Substitutions in a nanobody against a Nudix hydrolase domain-containing protein

The target was a Nudix hydrolase domain-containing protein, possibly represented here by just one domain. Its site was a largely helical surface between Pro124 and Arg147, mixing hydrophobic and charged side chains and bordered by loops.

Target sequence: MISKLTFGLKKSTAHYVLRPSCYAIIFHSSSSMIAVIQKGDRYFLPGGGMEGNETKEECLHRELLEELGLAIEIDQYIGNAARYFYAEKEDIYYLNDGFFYIANMVQKQTENCEDDHVLRWMSPLLAVELLIHDHQKWAVEQALLLRKQKGSPSI

Starting nanobody: QVQLQESGGGLVQAGGSLRLSCAASGTIYNILESGWYRQAPGKERELVASIDSDGRIDYADSVKGRFTISRDNAKNTVYLQMNSLKPEDTAVYYCAVLLAALTPGEPSKSYWGQGTQVTVSS

The two are predicted to dock like this:
Amino acid sequence: MISKLTFGLKKSTAHYVLRPSCYAIIFHSSSSMIAVIQKGDRYFLPGGGMEGNETKEECLHRELLEELGLAIEIDQYIGNAARYFYAEKEDIYYLNDGFFYIANMVQKQTENCEDDHVLRWMSPLLAVELLIHDHQKWAVEQALLLRKQKGSPSI
Amino acid sequence: QVQLQESGGGLVQAGGSLRLSCAASGTIYNILESGWYRQAPGKERELVASIDSDGRIDYADSVKGRFTISRDNAKNTVYLQMNSLKPEDTAVYYCAVLLAALTPGEPSKSYWGQGTQVTVSS
Repeated sequence: MISKLTFGLKKSTAHYVLRPSCYAIIFHSSSSMIAVIQKGDRYFLPGGGMEGNETKEECLHRELLEELGLAIEIDQYIGNAARYFYAEKEDIYYLNDGFFYIANMVQKQTENCEDDHVLRWMSPLLAVELLIHDHQKWAVEQALLLRKQKGSPSI
Repeated sequence: QVQLQESGGGLVQAGGSLRLSCAASGTIYNILESGWYRQAPGKERELVASIDSDGRIDYADSVKGRFTISRDNAKNTVYLQMNSLKPEDTAVYYCAVLLAALTPGEPSKSYWGQGTQVTVSS
């Protein structure tokens, strides 16, 4: 309970800069498929680093609009997990402190995106195989567990 | 470790039926999702059908109404009944499962079978 769930290998001689980030698991409205961003041959959950004094929710709304042109409704907080990594270009060791949410797509605001981020809808099973970062894989698992606890609506 | 064994593939004429089976063995803890995927030559692997631990089912649009996924939890076996087969259904069909991580700090893992060929002749 004192230490948070953390992935990746910590280099004992490195000083790590904390990088708070927010990510979304977005389920398709008519299936169990989730939204994943493809950038080249790498796959990521939608999201990114917090900027300025924004809240986690503000960060998530901004990132989803910037990356995918999507307006979202945040449904549920999944949890917090972190990941050690080394940013080669910056020569900085980071601890990516990820905050993960389940969200729903409200509206796709653009039909064409000029950036290198490609939206892919894929099953959670395939997403866990393809996502490059372990704390994002963990978040997919947690999202599925949270849906299991809620179950199907009763009538 | 989990091992997945597919069976039931083969050659069939268009309009015919096949039933695929996928038996899971090994250290089976908590299956979050099971599914059937297919890959035709030169194409990406695609979902055919999935079933989660709560019984929620998804199908690819191209197979809805023709294919049925089911499972037998006592046998750790997942099935795919394929009816009204079309030449476009020709592919290698893979069974896959997603297991919850056993240990905090470990990622969830997906496990895949070696695949079974389904060939639909016109």

All structures and outcomes here were predicted by computer, and none was measured. Residues were numbered sequentially along each chain, without an antibody numbering scheme. Each step altered the template, meaning the best design up to that point, and was compared with it.

1. S110T changed a CDR3 serine that rested on target Leu125 and hydrogen-bonded to target Glu129. Computed binding went up, and the variant became the template. Thr110 stayed against Leu125 but directed its hydrogen bond to that residue's backbone. Binder Glu33 also engaged Leu125, while binder Tyr37 stopped packing against target Ser123. Threonine keeps the hydroxyl and adds a methyl, which probably suited this partly hydrophobic surface.

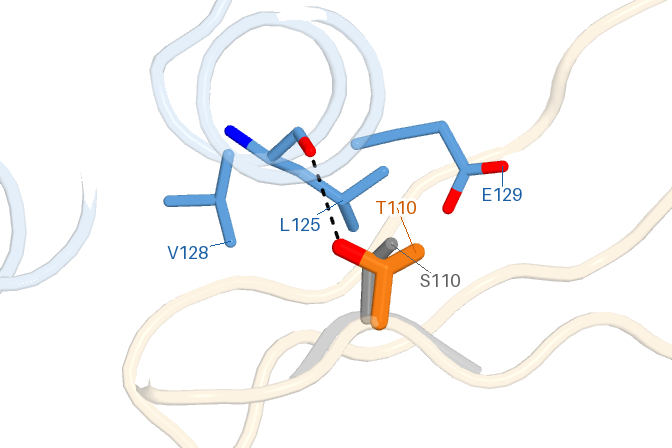
S110T near target Leu125, Val128 and Glu129, with the old side chain gray, the new one orange and target residues blue. Each close-up shows one of several predicted models, with close polar atoms joined by dashes; the description keeps to bonds found in a majority of the models.

2. D58E lengthened a CDR2 aspartate that touched target Ser31 and Ser32 and hydrogen-bonded to the latter. Computed binding held level, so the template stayed. Glu58 gave up the serines and lay against target Met33, apparently an even trade.

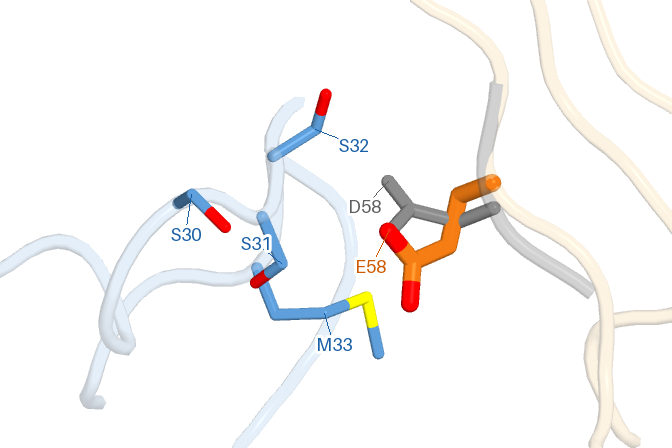
D58E beside target Ser30, Ser31, Ser32 and Met33.

3. D54L replaced a CDR2 aspartate lying against target Lys148. Computed binding went down sharply, and the substitution was dropped. The complex could no longer be modelled reliably. Leucine resembles aspartate in shape but has no charge or hydrogen-bonding group, a likely drawback at this polar edge.

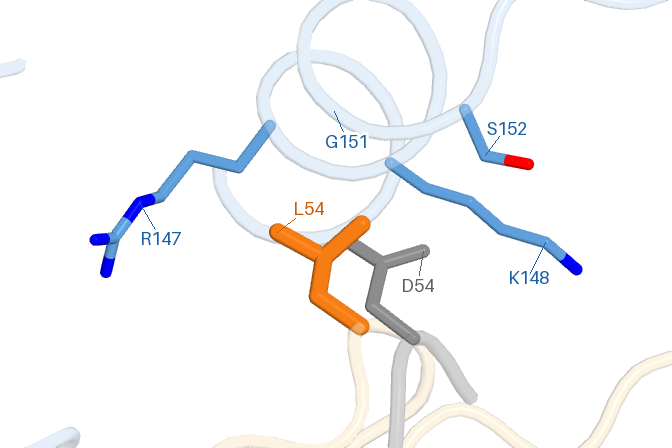
D54L with target Arg147, Lys148, Gly151 and Ser152.

4. R56N and G105Q came together. Binder Arg56 in CDR2 sat near the equally positive target Arg147, and Gly105 in CDR3 brushed target Leu5, Thr6 and Phe7. The pair brought a large fall in computed binding and was discarded. Asn56 had no lasting contact, and Gln105 only grazed Leu5 and Phe7. These contacts did not explain the fall or show which substitution caused it.

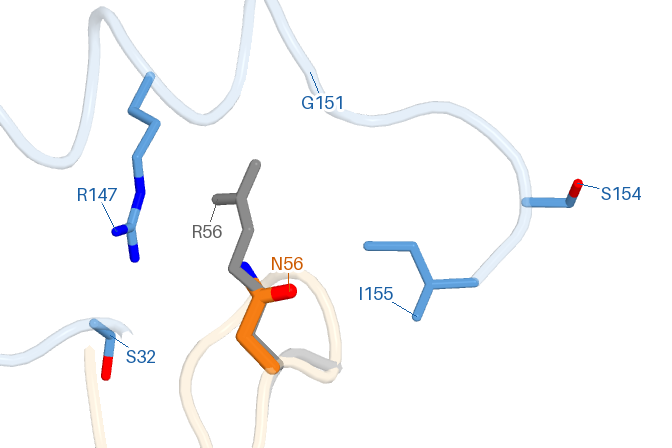
R56N with target Ser32, Arg147, Gly151, Ser154 and Ile155.

5. L98K and S108W altered two CDR3 residues: Leu98, which rested on target Leu125 and Val128, and Ser108, which touched target Glu141. Computed binding went down steeply, leaving the template in place. No dependable binding pose emerged. A charge on the hydrophobic patch or a bulky ring beside Glu141 could each have been responsible.

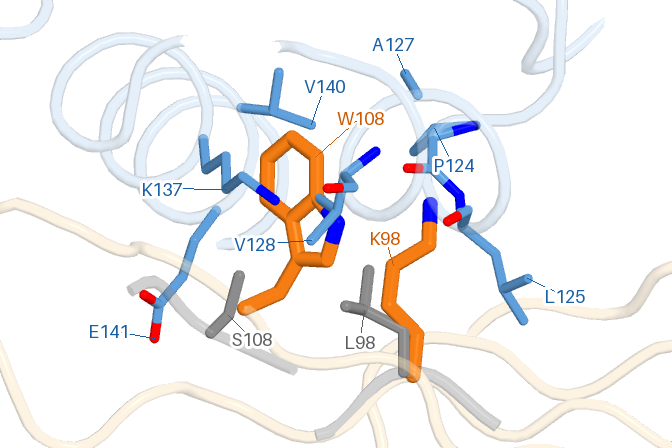
L98K and S108W laid onto the template's pose, near target Leu125, Val128, Lys137 and Glu141.

6. S108G was combined with T110S. Binder Ser108 touched target Glu141, while Thr110 lay on target Leu125 and bonded to its backbone. Computed binding was essentially unchanged, and neither substitution was kept. Gly108 made a backbone hydrogen bond to Glu141, Ser110 returned to target Glu129, and binder Ser53 met target Lys148. Since step 1 favored threonine, a gain at 108 may have offset a loss at 110.

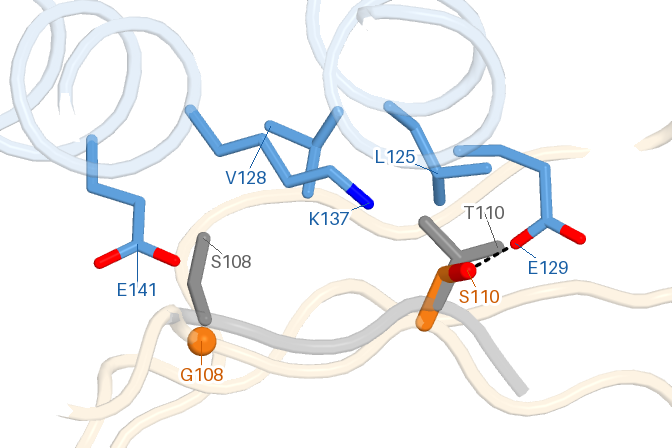
S108G and T110S near target Leu125, Val128, Glu129, Lys137 and Glu141.

7. A101G removed the methyl from a CDR3 alanine whose backbone hydrogen-bonded to target Glu141. Computed binding went down, so alanine stayed. Gly101 kept the same bond, and the contacts offered no explanation. Glycine may have loosened this part of the loop.

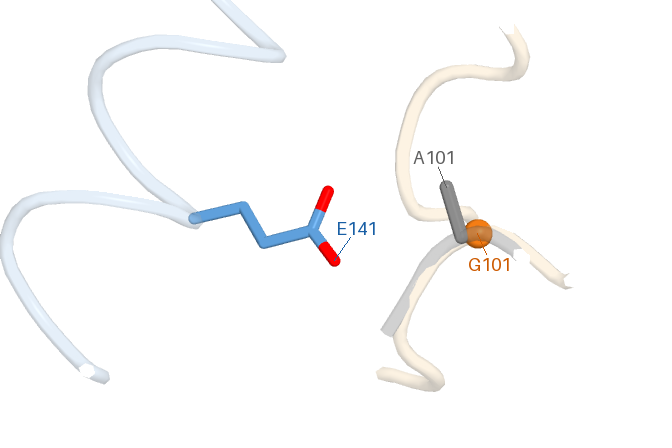
A101G beside target Glu141.

8. I57F and L98A enlarged a CDR2 isoleucine with no regular target contact and shortened the CDR3 leucine on target Leu125 and Val128. A steep drop in computed binding followed, and the template was retained. The nanobody's placement became uncertain. Alanine would leave much of the hydrophobic patch uncovered, although Phe57 could also have disturbed CDR2.

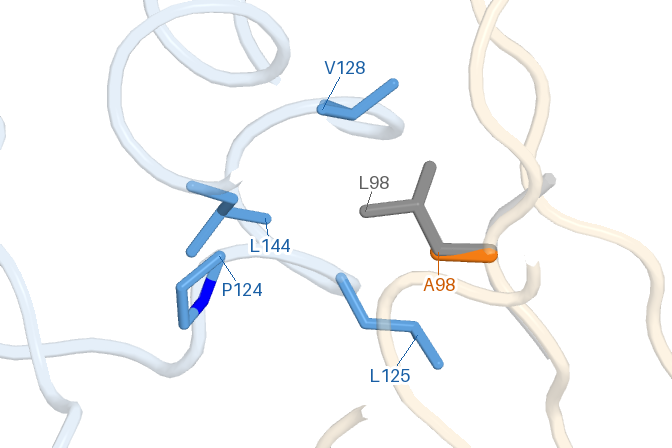
L98A laid onto the template's pose, near target Pro124, Leu125, Val128 and Leu144.

9. L32F replaced a CDR1 leucine that touched target Glu141 and Leu144 in this template. Computed binding stayed about the same, and leucine remained. Phe32 lay against target Leu144 and Leu145, and binder Ser108 gained a hydrogen bond to Glu141. However, binder Ala101 lost its bond to Glu141, and binder Glu33 stopped packing against target Leu125. The gains and losses seemed to cancel.

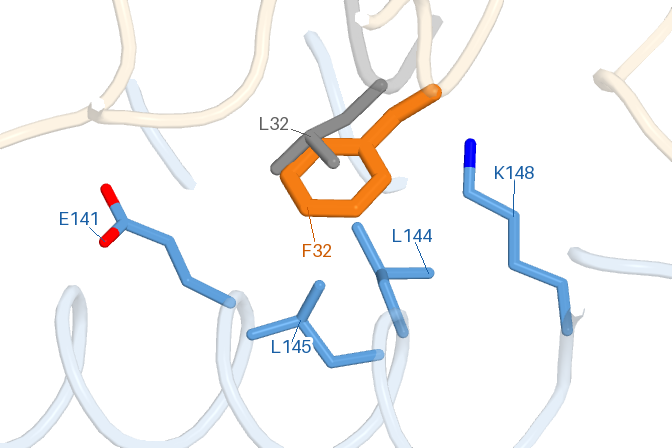
L32F with target Glu141, Leu144, Leu145 and Lys148.

10. S108G, this time alone, removed the serine side chain touching target Glu141. Computed binding went up, giving a new template with Gly108 and Thr110. The glycine backbone hydrogen-bonded to Glu141, although a salt bridge between binder Glu44 and target Arg120 disappeared. Losing the side chain probably let the backbone approach the carboxylate. The contrast with step 6 again favored threonine at 110.

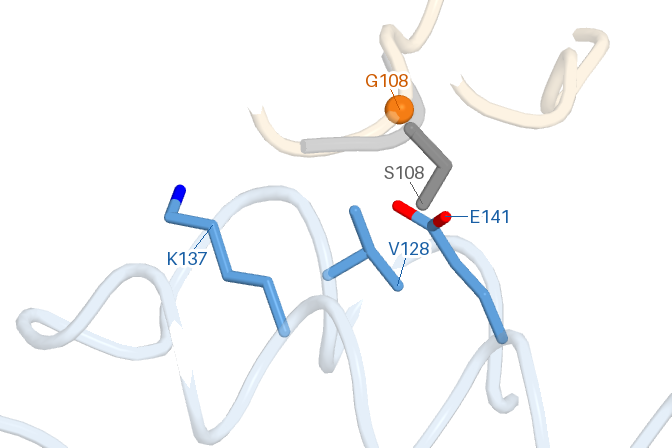
S108G near target Val128, Lys137 and Glu141.

11. S50Y put an aromatic ring on a CDR2 position that had no consistent target contact. Computed binding went down, and the variant was set aside. Tyr50 reached target Ser32, Ser123, Pro124 and Leu125, bonding to the Leu125 backbone, and binder Asp52 formed a salt bridge with target Arg147. Meanwhile binder Glu33 moved from Leu125 to target Leu144, and binder Leu32 left target Glu141. The ring may have crowded an already fitted interface.

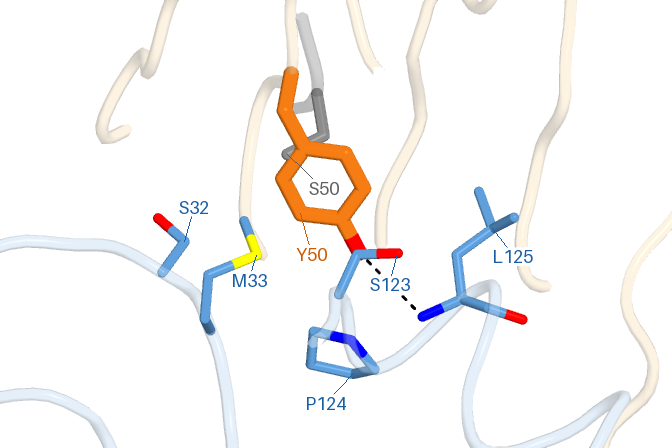
S50Y with target Ser32, Met33, Ser123, Pro124 and Leu125.

12. A96V and G105Y enlarged two CDR3 residues, Ala96 on target Leu125 and Gly105 at the fringe of target Leu5, Thr6 and Phe7. Together they sent computed binding down and were not kept. Val96 still touched Leu125, but binder Leu98 no longer did, and binder Glu33 lost its hydrogen bond there. Binder Thr110, which bonded to target Glu129 in this template, switched to the Leu125 backbone. Tyr105 made only glancing contact. Crowding by valine and a reshaped loop were both plausible causes.

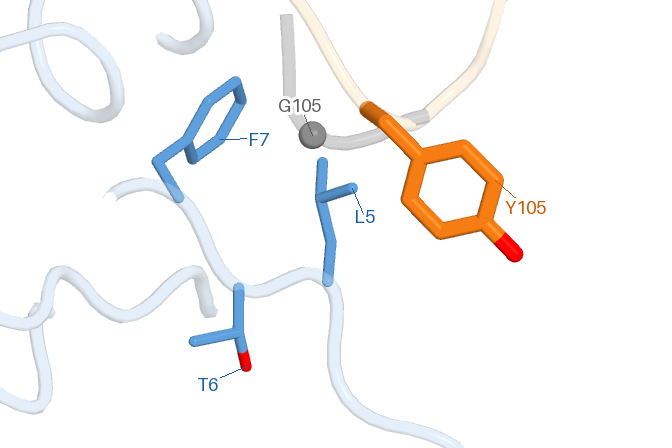
G105Y near target Leu5, Thr6 and Phe7.

13. D54N and R56N neutralized two CDR2 residues, Asp54 against target Lys148 and Arg56 against target Arg147. Computed binding went up, and both entered the template. Asn54 hydrogen-bonded to the backbone of target Leu144 and Arg147, while Asn56 only skimmed target Ser32 and Arg147. Unlike a carboxylate or leucine, an amide can donate hydrogen bonds to carbonyls at a helix end, and removing Arg56 presumably eased repulsion. Neither was tested alone, so the gain belonged to the pair.

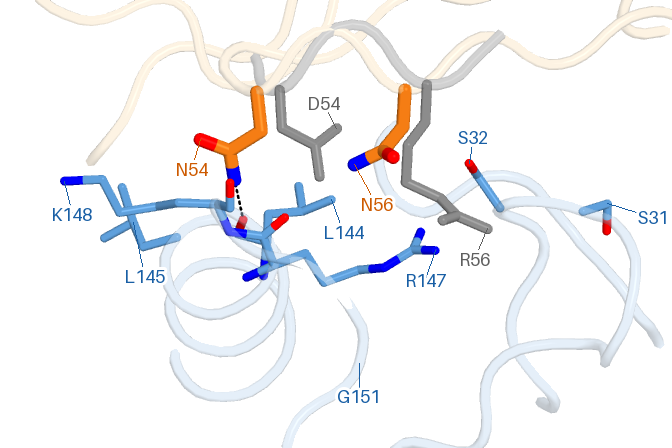
D54N and R56N near target Ser32, Leu144, Arg147 and Lys148.

14. S50Y was repeated on the new template, where binder Ser50 still had no regular target partner. Once more computed binding went down, and serine stayed. Tyr50 made the same contacts as in step 11, binder Asp58 bonded to target Ser32, and binder Thr110 exchanged target Glu129 for the Leu125 backbone. Binder Glu33 kept its contacts this time, so its displacement could not explain both results. The ring itself may have fitted with strain.

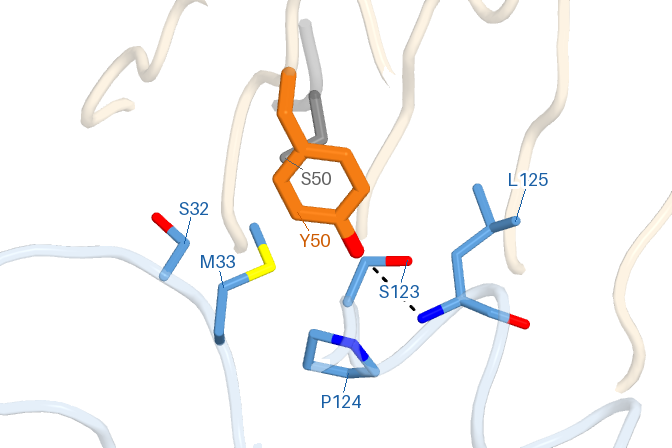
S50Y in the later template, with target Ser32, Met33, Ser123, Pro124 and Leu125.

15. L99M and A100L changed neighbors in CDR3. Leu99 had no sustained target contact, and Ala100 just reached target Glu141. There was no real shift in computed binding, and the template stood. Met99 also found no partner, while Leu100 settled against target Leu145. Binder Ala101 lost its backbone bond to Glu141, perhaps cancelling the new packing.

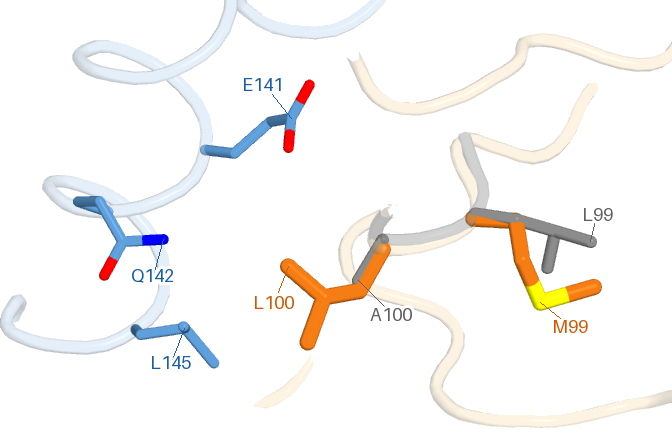
L99M and A100L near target Glu141, Gln142 and Leu145.

16. L32Y and L98I replaced two binder leucines, Leu32 on target Glu141 and Leu145, and Leu98 on target Leu125 and Val128. Computed binding went down heavily, and both were dropped. The modelled complex had no trustworthy arrangement. Phenylalanine had been tolerated at 32, which suggested trouble from tyrosine's hydroxyl or isoleucine's different branching, but the two were not separated.

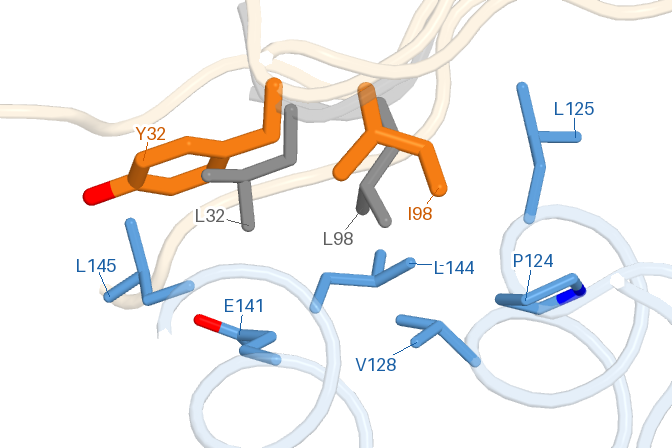
L32Y and L98I laid onto the template's pose, near target Leu125, Val128, Glu141 and Leu145.

17. G105Q alone changed the CDR3 glycine that brushed target Leu5, Thr6 and Phe7. The result was a large drop in computed binding, so glycine stayed. Gln105 scarcely reached Phe7, and binder Thr110 switched from target Glu129 to the Leu125 backbone. Such small contact changes did not account for the drop. Glycine may permit a backbone turn that other residues resist, which would also fit steps 4 and 12.

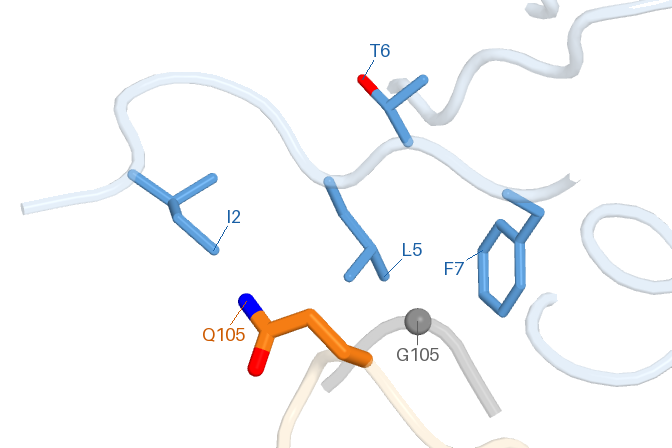
G105Q near target Ile2, Leu5, Thr6 and Phe7.

The best design was the template from step 13, carrying D54N, R56N, S108G and S110T. Its computed binding was far above that of the starting nanobody, and its interface was predicted with confidence.

Final nanobody: QVQLQESGGGLVQAGGSLRLSCAASGTIYNILESGWYRQAPGKERELVASIDSNGNIDYADSVKGRFTISRDNAKNTVYLQMNSLKPEDTAVYYCAVLLAALTPGEPGKTYWGQGTQVTVSS

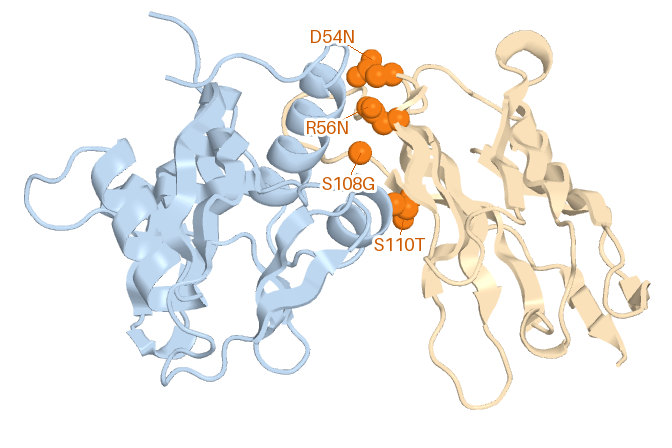
The final complex, with the target pale blue, the binder pale orange and side chains that differ from the start as orange spheres.

For this target, the predictions favored a close fit around Leu125. Binder Glu33, Tyr37, Ala96, Leu98 and Thr110 all met that residue, with Leu98 also covering target Val128. Threonine was preferred to serine at 110, and it joined binder Trp112 in hydrogen-bonding to target Glu129. Target Glu141 was well served by backbone bonds from small CDR3 residues, alanine at 101 and glycine at 108. Binder position 32 accepted leucine or phenylalanine beside target Leu145. Near target Arg147, the favored combination was neutral, polar asparagine at both 54 and 56.

The predictions disfavored leucine at binder position 54, glycine at 101, and tyrosine at 50 despite its added contacts. They also favored keeping Gly105, little as it touched the target. Leu98 looked safest left alone, since every variant that replaced it lost a reliable pose, although each carried a second substitution.